Biochemist: The target is a hemerythrin domain-containing protein from Archangium, and the binder is a 94-residue minibinder.

Target sequence: MMLDENKMNVLAQHHMLRELLVNVGELARQVAEGDAAHAEMLRDGARQLTRGLLNHMADEERFLEEMAREGQAPAAEHLAALQHNHAHQREIIASIQARLEGVHATKRLGELVEALTHAVILDMEHEEESLFGTPAQPLAPDEGARVAFARA

Starting binder: DDLEEEFLEALDDALDLVIPLFSLFTDDDDDTDELVSLAEEFKRTRRGMSPEEAVERAFSIVRSFSSVNGEVVDWGLWKVRYIYFKYEEAERRR

Here is the predicted structure of the unmutated complex.
């Protein structure tokens, strides 16, 4: 069924995003604290993260459209919260993308990326509780959840 | 070497991370089986590689599925780069 496949795809994206958000968030924190040695890795990670988040939000929005088509639209309050969070994430992403075009303000880039990673992690937790009705990773292999360097 | 072992285990985990994502984008069980086989072969052979050789092999595995989904490939490549970056950082400290 197409609706079930889209839900599982979004939840699998959450699993991958959590791993990447942790790694990129740590780089961002280090750059925000002035560690220039991490700046290039952060810039590359931020490009991948912002592109992936825009695609992820589009997939979630498409999933919601399909739920509505199937007569299964979420409660209005949960839909409004998701739309608000996506608008906020898009605003932060635009600020990050503007700064990726220049080489200045590296500390500010770190601050924005760190804020984005924290916001996305919280929003994914909320979505899993309120929109999907299931804790993260019902389809994701359990084997891939532990990455030693990702948590350092 | 404990540091090198942690690095190699992280590469294994990165490949295990991308496998379920690729399986969502292909209907072909043979493609999924091929990726699992490549990751298992990597796990068996990586100890005979230098860290640089292991990274290049992990890149090659991830790139081999570019036709399935370019976004998943891009994330996998970044993750492998991140792991090697952290390994080099740790190596400089010891």
């Amino acid at each position: 069924m197409m609706l079930d496949e889209n839900k599982m795809n979004v939840l699998a994206q959450h699993h991958m995003l959590r791993e990447l958000l942790v790694n990129v968030g740590e780089l961002a924190r280090q750059v925000a604290e002035g560690d220039a040695a991490h700046a290039e890795m952060l810039r590359d990670g931020a490009r991948q993260l912002t592109r992936g988040l825009l695609n992820h939000m589009a997939d979630e929005e498409r999933f919601l459209e399909e739920m509505a088509r199937e007569g299964q639209a979420p409660a209005a309050e949960h839909l409004a919260a998701l739309q608000h969070n996506h608008a906020h994430q898009r605003e932060i992403i635009a600020s990050i993308q503007a700064r990726l075009e220049g080489v200045h303000a590296t500390k500010r880039l770190g601050e924005l990326v760190e804020a984005l990673t924290h916001a996305v992690i919280l929003d994914m937790e909320h979505e899993e509780e309120s929109l999907f009705g299931t804790p993260a990773q019902p389809l994701a292999p359990d084997e891939g959840a532990r990455v030693a360097f990702a948590r350092a | 070497d404990d540091l090198e072992e942690e690095f190699l285990e992280a590469l294994d985990d990165a490949l295990d991370l991308v496998i379920p994502l690729f399986s969502l984008f292909t209907d072909d069980d043979d493609d999924t089986d091929e990726l699992v086989s490549l990751a298992e072969e990597f796990k068996r052979t990586r100890r005979g590689m230098s860290p640089e050789e292991a990274v290049e092999r992990a890149f090659s595995i991830v790139r081999s599925f570019s036709s399935v989904n370019g976004e998943v490939v891009d994330w996998g490549l970044w993750k492998v780069r991140y792991i090697y970056f952290k390994y080099e950082e740790a190596e400089r400290r010891r």

Where is the site?

Structural biologist: It spans a helical surface, including target M16, L20, L27 and M41, and a loop carrying F149. Binder helices 1 and 4 face it. All structures and outcomes here are computed, not measured.

Biochemist: Binder P20 has no steady target contact, while Y82 rests on target N23, L27 and M41. If we make P20A+Y82I, do we lose affinity?

Structural biologist: Yes, predicted affinity falls sharply. I82 keeps target L27 and M41 but loses N23, and the binder shifts. The aromatic ring may fill this patch better, though neither substitution is isolated.

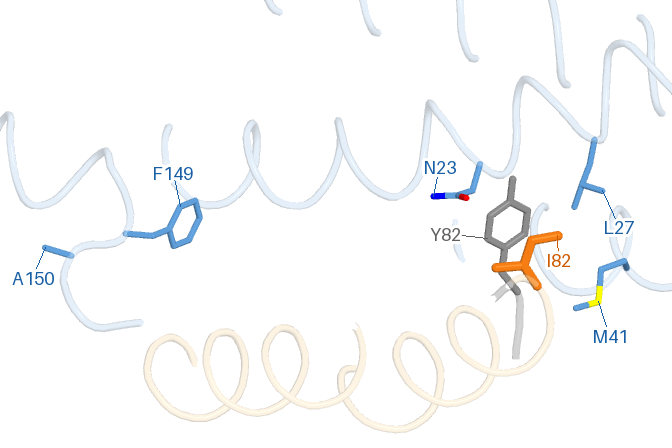
Y82I near target N23, L27 and M41, with the old side chain gray, the new orange and target residues blue. Here and below, any dashes link polar atoms that lie close in one sampled model; a bond that most other predictions lack is treated as absent in the text.

Biochemist: Binder A10 touches target F149, and E71 grazes target G52 and N55. How does A10G+E71N+Y82I bind compared with the start?

Structural biologist: Far more weakly, by prediction. Binder N71 hydrogen-bonds to target N55 and I82 keeps tyrosine's partners, but binder positions 6, 7 and 10 leave F149 as the pose shifts. Y82I is a shared suspect.

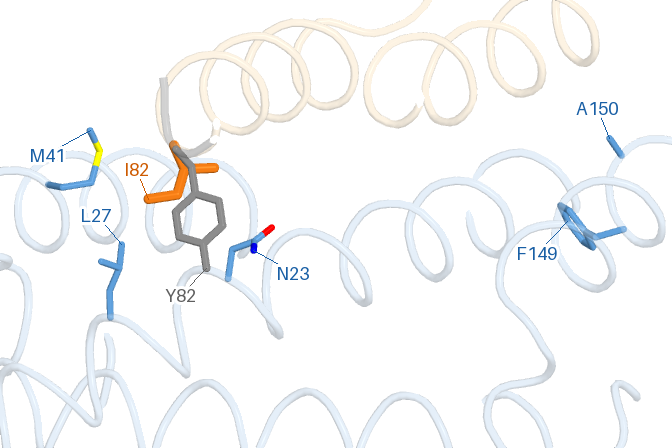
Y82I beside target N23, L27 and M41.

Biochemist: In helix 1, L21 contacts target A12 and M16, while D13 and F25 skim target R146 and N9, respectively. Which binds more strongly, D13R+L21I+F25D or the start?

Structural biologist: The variant is predicted stronger and becomes the best design so far. I21 retains target M16, while R13 and D25 make only glancing contacts, leaving the gain unexplained.

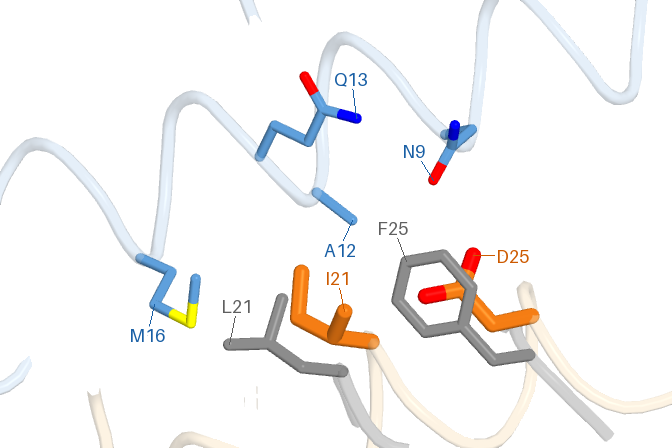
L21I and F25D with target N9, A12 and M16.

Biochemist: Binder E6 brushes target A150; E4 and R94 have no stable partners. What does E4D+E6Q+R94A do to engagement?

Structural biologist: Little change is predicted, so it is not kept. Q6 touches target F149 and hydrogen-bonds to A150's backbone, while binder A94 and E91 meet target R151. Extra contacts at this end may be worth little.

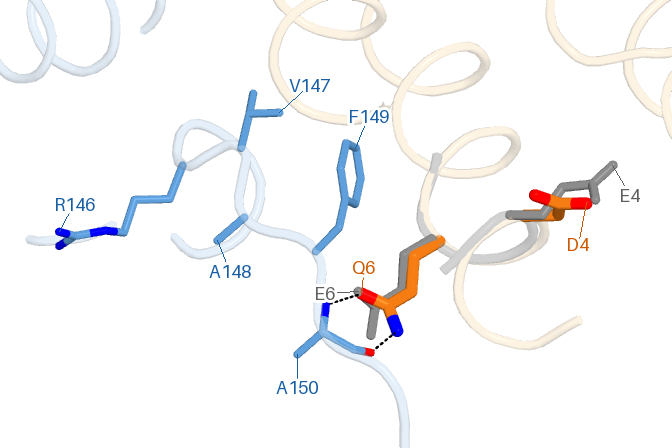
E6Q and E4D with target F149 and A150.

Biochemist: Binder E71 now hydrogen-bonds to target N55, D25 grazes target N9, and D1 has no steady contact. Should D1E+D25Y+E71A bind worse than the best design so far?

Structural biologist: Yes, worse in the prediction. The pose moves, with Y25 only brushing target Q13 and A71 target R51. Alanine's inability to keep the side-chain hydrogen bond may contribute.

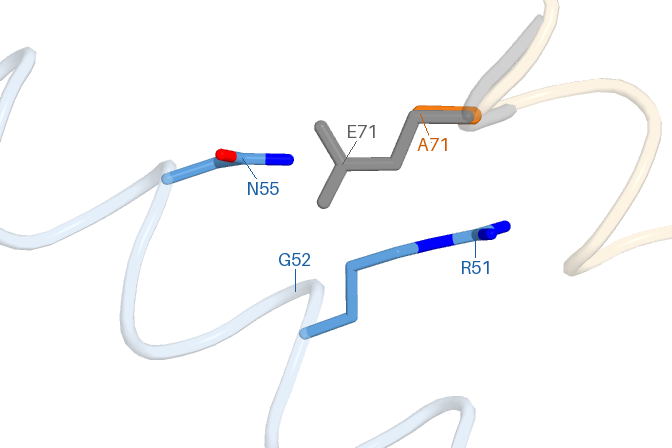
E71A with target R51, G52 and N55.

Biochemist: In helix 4, K79 bonds with target E19 and N23, Y82 covers its usual patch, and F85 lies against target H38 and M41. Does K79N+Y82S+F85D cost affinity?

Structural biologist: Yes, predicted affinity drops greatly. In a shifted pose, N79 still bonds to target N23, but S82 and D85 scarcely reach M41. Small polar groups probably cover this hydrophobic surface poorly.

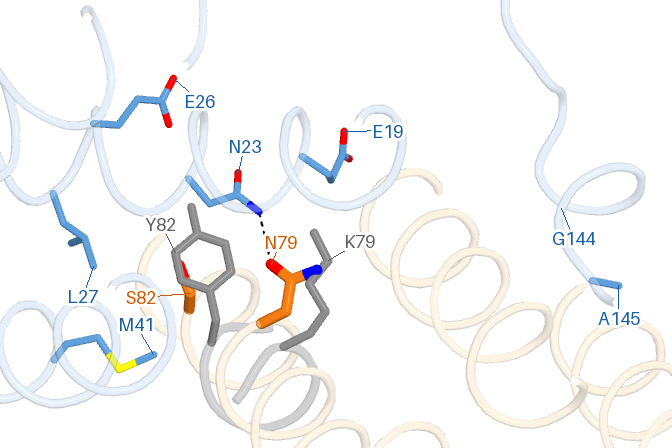
Y82S and K79N with target E19, N23, L27 and M41.

Biochemist: Binder W75 sits on target M16 and L20; G70 lacks a steady partner. How does G70E+W75F compare with the best design so far?

Structural biologist: It is expected to bind about equally and is not adopted. F75 keeps both contacts despite a shift, so a smaller ring seems sufficient in this design. E70 stays unengaged.

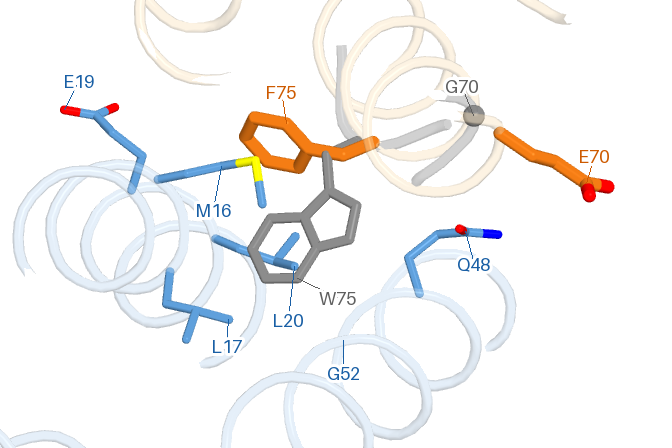
W75F and G70E with target M16 and L20.

Biochemist: Binder R13 grazes target D142, A14 has no stable contact, and K79 makes its salt bridge to target E19 and hydrogen bond to N23. Rank R13Y+A14T+K79L against the best design so far.

Structural biologist: The variant is predicted stronger and is carried forward. Y13 hydrogen-bonds to target H15 and contacts E19 and R146, T14 skims target V147, and L79 meets target L20. Binder W75 gains a hydrogen bond to target Q48's backbone. Leucine may improve central packing, but the substitutions share the credit.

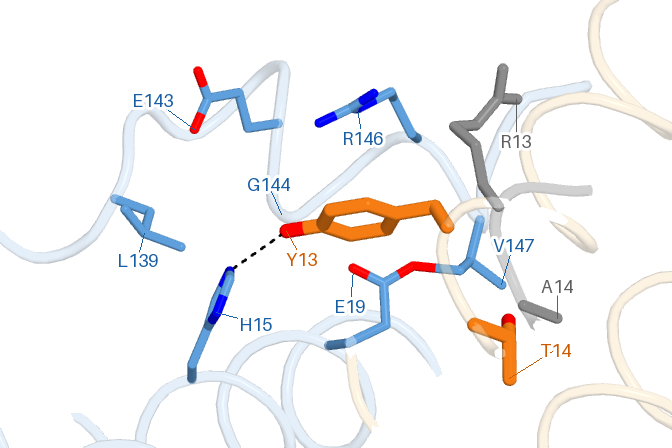
R13Y and A14T with target H15, E19, R146 and V147.

Biochemist: Binder Y13 holds those contacts, W75 now spans target M16, L17, L20, Q48 and G52, and V80 has no steady partner. Predict engagement for Y13R+W75F+V80I.

Structural biologist: Much weaker engagement is expected. R13 lies against the like-charged target R146, F75 loses the Q48 bond, and I80 remains unengaged. Both repulsion and the missing indole NH could matter.

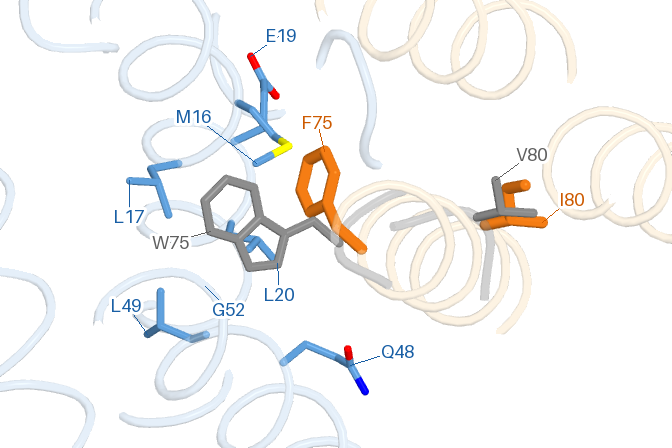
W75F and V80I with target M16, L20 and Q48.

Biochemist: Binder K86 and Y87 both contact target F149, and D25 brushes target N9. Should D25A+K86E+Y87R bind worse?

Structural biologist: Yes, it is modelled as worse than the best design so far. E86 adds a salt bridge to target R151, but R87 nearly leaves F149, A25 has no lasting contact, and binder E89 loses its bond to target H38. Those losses may outweigh the bridge.

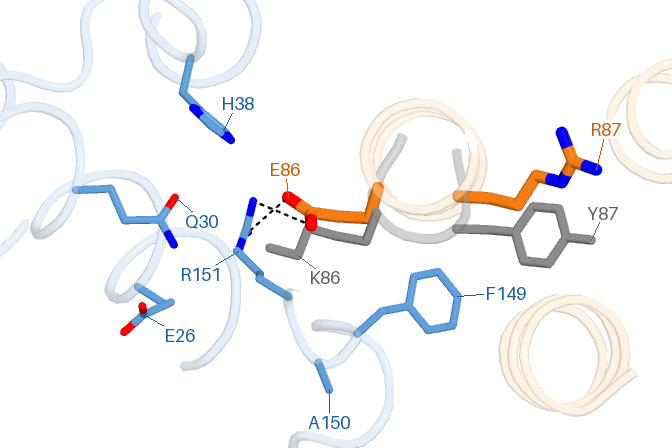
K86E and Y87R with target H38, F149 and R151.

Biochemist: Binder W78 nestles among target L20, N23, V24, L27, M41, D44 and G45, bonding to M41's backbone. Y82 touches target N23, L27 and V147. Do we lose affinity with W78I+Y82H?

Structural biologist: Yes, the predicted loss is large. The binder cannot be placed reliably, so its new contacts are unknown. The pair probably removes a central anchor.

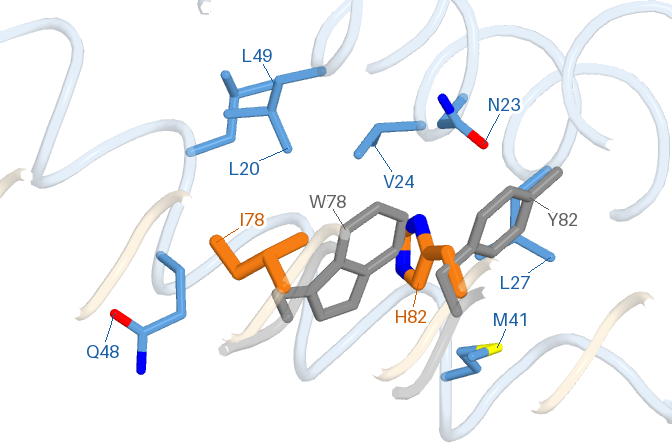
W78I and Y82H with target L20, N23, L27 and M41.

Biochemist: With binder W78 in that same pocket and T14 skimming target V147, how does T14L+W78V bind?

Structural biologist: Much more weakly than the best design so far, by prediction. V78 reaches only target L20, G45 and Q48, and L14 has no steady contact. Valine is likely too small, and it cannot supply the indole's hydrogen bond.

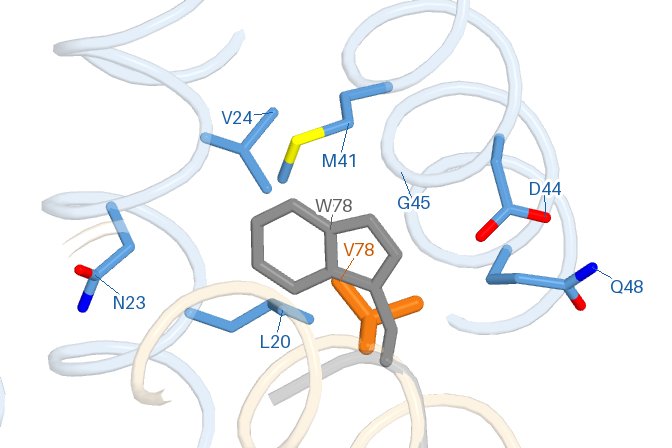
W78V with target L20, M41, G45 and Q48.

Biochemist: Binder E6 leans on target F149, and Y13 on target H15, E19 and R146. Which is stronger, E6T+Y13R or the best design so far?

Structural biologist: The variant is predicted stronger and is kept. T6 retains target F149, while R13 touches target A145 and forms a salt bridge with E19. Arginine here finds an opposite charge instead of R146, so its value probably depends on context, though E6T may contribute too.

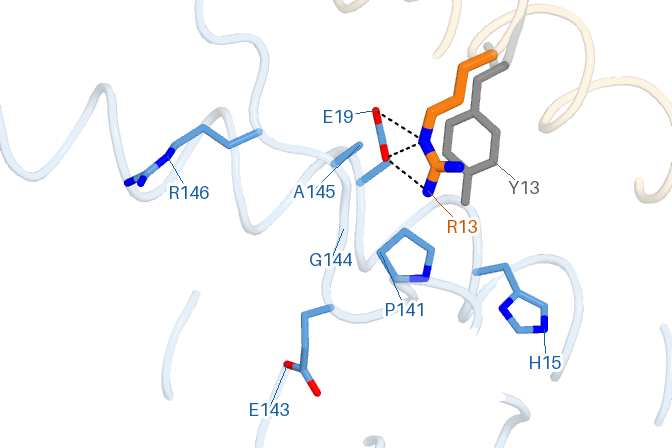
Y13R with target H15, E19, A145 and R146.

Biochemist: Binder P20 grazes target A12, and W75 retains its broad packing and bond to target Q48. What should P20E+W75F do to engagement?

Structural biologist: The prediction is far weaker engagement. E20 just reaches target H15, F75 loses target L17, Q48 and G52, and the shifted binder loses R13's salt bridge. The smaller ring may seat it less securely.

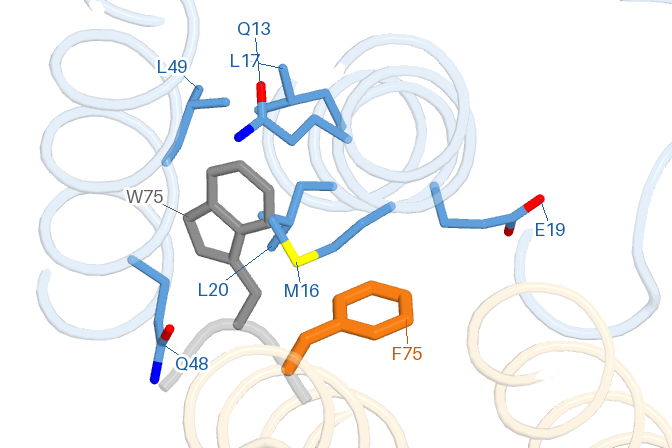
W75F with target M16, L17, L20 and Q48.

Biochemist: Binder L79 contacts target E19 and L20, W75 sits as before, and E4 has no stable partner. Should E4R+W75F+L79K bind worse?

Structural biologist: Yes, it is predicted far worse. K79 regains bonds to target E19 and N23, but the pose shifts, F75 loses target Q48, and R4 stays unengaged. The restored polar contacts apparently cannot compensate.

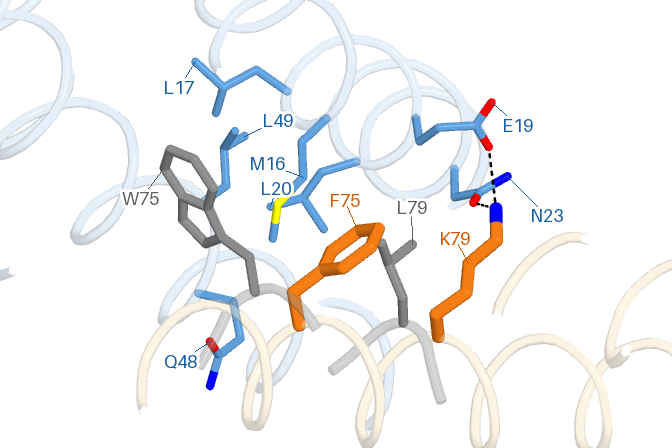
W75F and L79K with target E19, L20, N23 and Q48.

Biochemist: Which design is best overall?

Structural biologist: The one carrying E6T+D13R+A14T+L21I+F25D+K79L. It is predicted to bind far better than the start, with a confidently modelled interface.

Final binder: DDLEETFLEALDRTLDLVIPIFSLDTDDDDDTDELVSLAEEFKRTRRGMSPEEAVERAFSIVRSFSSVNGEVVDWGLWLVRYIYFKYEEAERRR

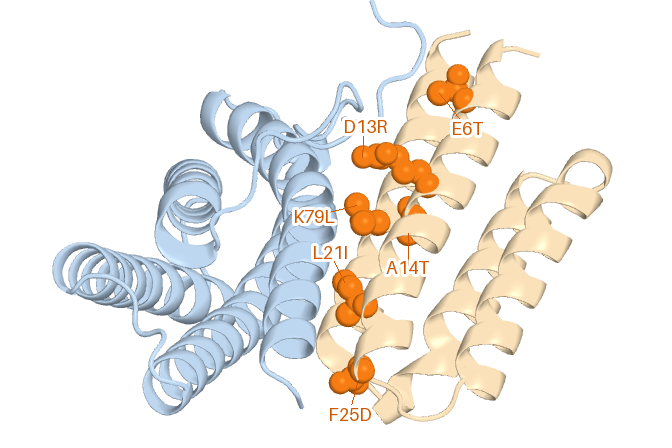
The final complex, with the target pale blue, the binder pale orange and side chains that differ from the start as orange spheres.

Biochemist: What does this target want from a binder?

Structural biologist: The predictions favor large aromatics along binder helix 4: W78 between target L20 and M41, Y82 over target L27, F85 against target H38, and W75 reaching target Q48's backbone. Around these, they favor aliphatic I21 and L79 on target M16 and L20, R13 paired with target E19, a hydrogen-bonding residue at binder position 71, and F7 and Y87 on target F149.

They disfavor shrinking binder positions 78 and 82 or trading aromatic packing for charge. Phenylalanine at 75 is tolerated early, but every variant carrying it fares far worse once tryptophan has its wider contacts. Since the substitutions come in groups, each single-position preference remains an inference.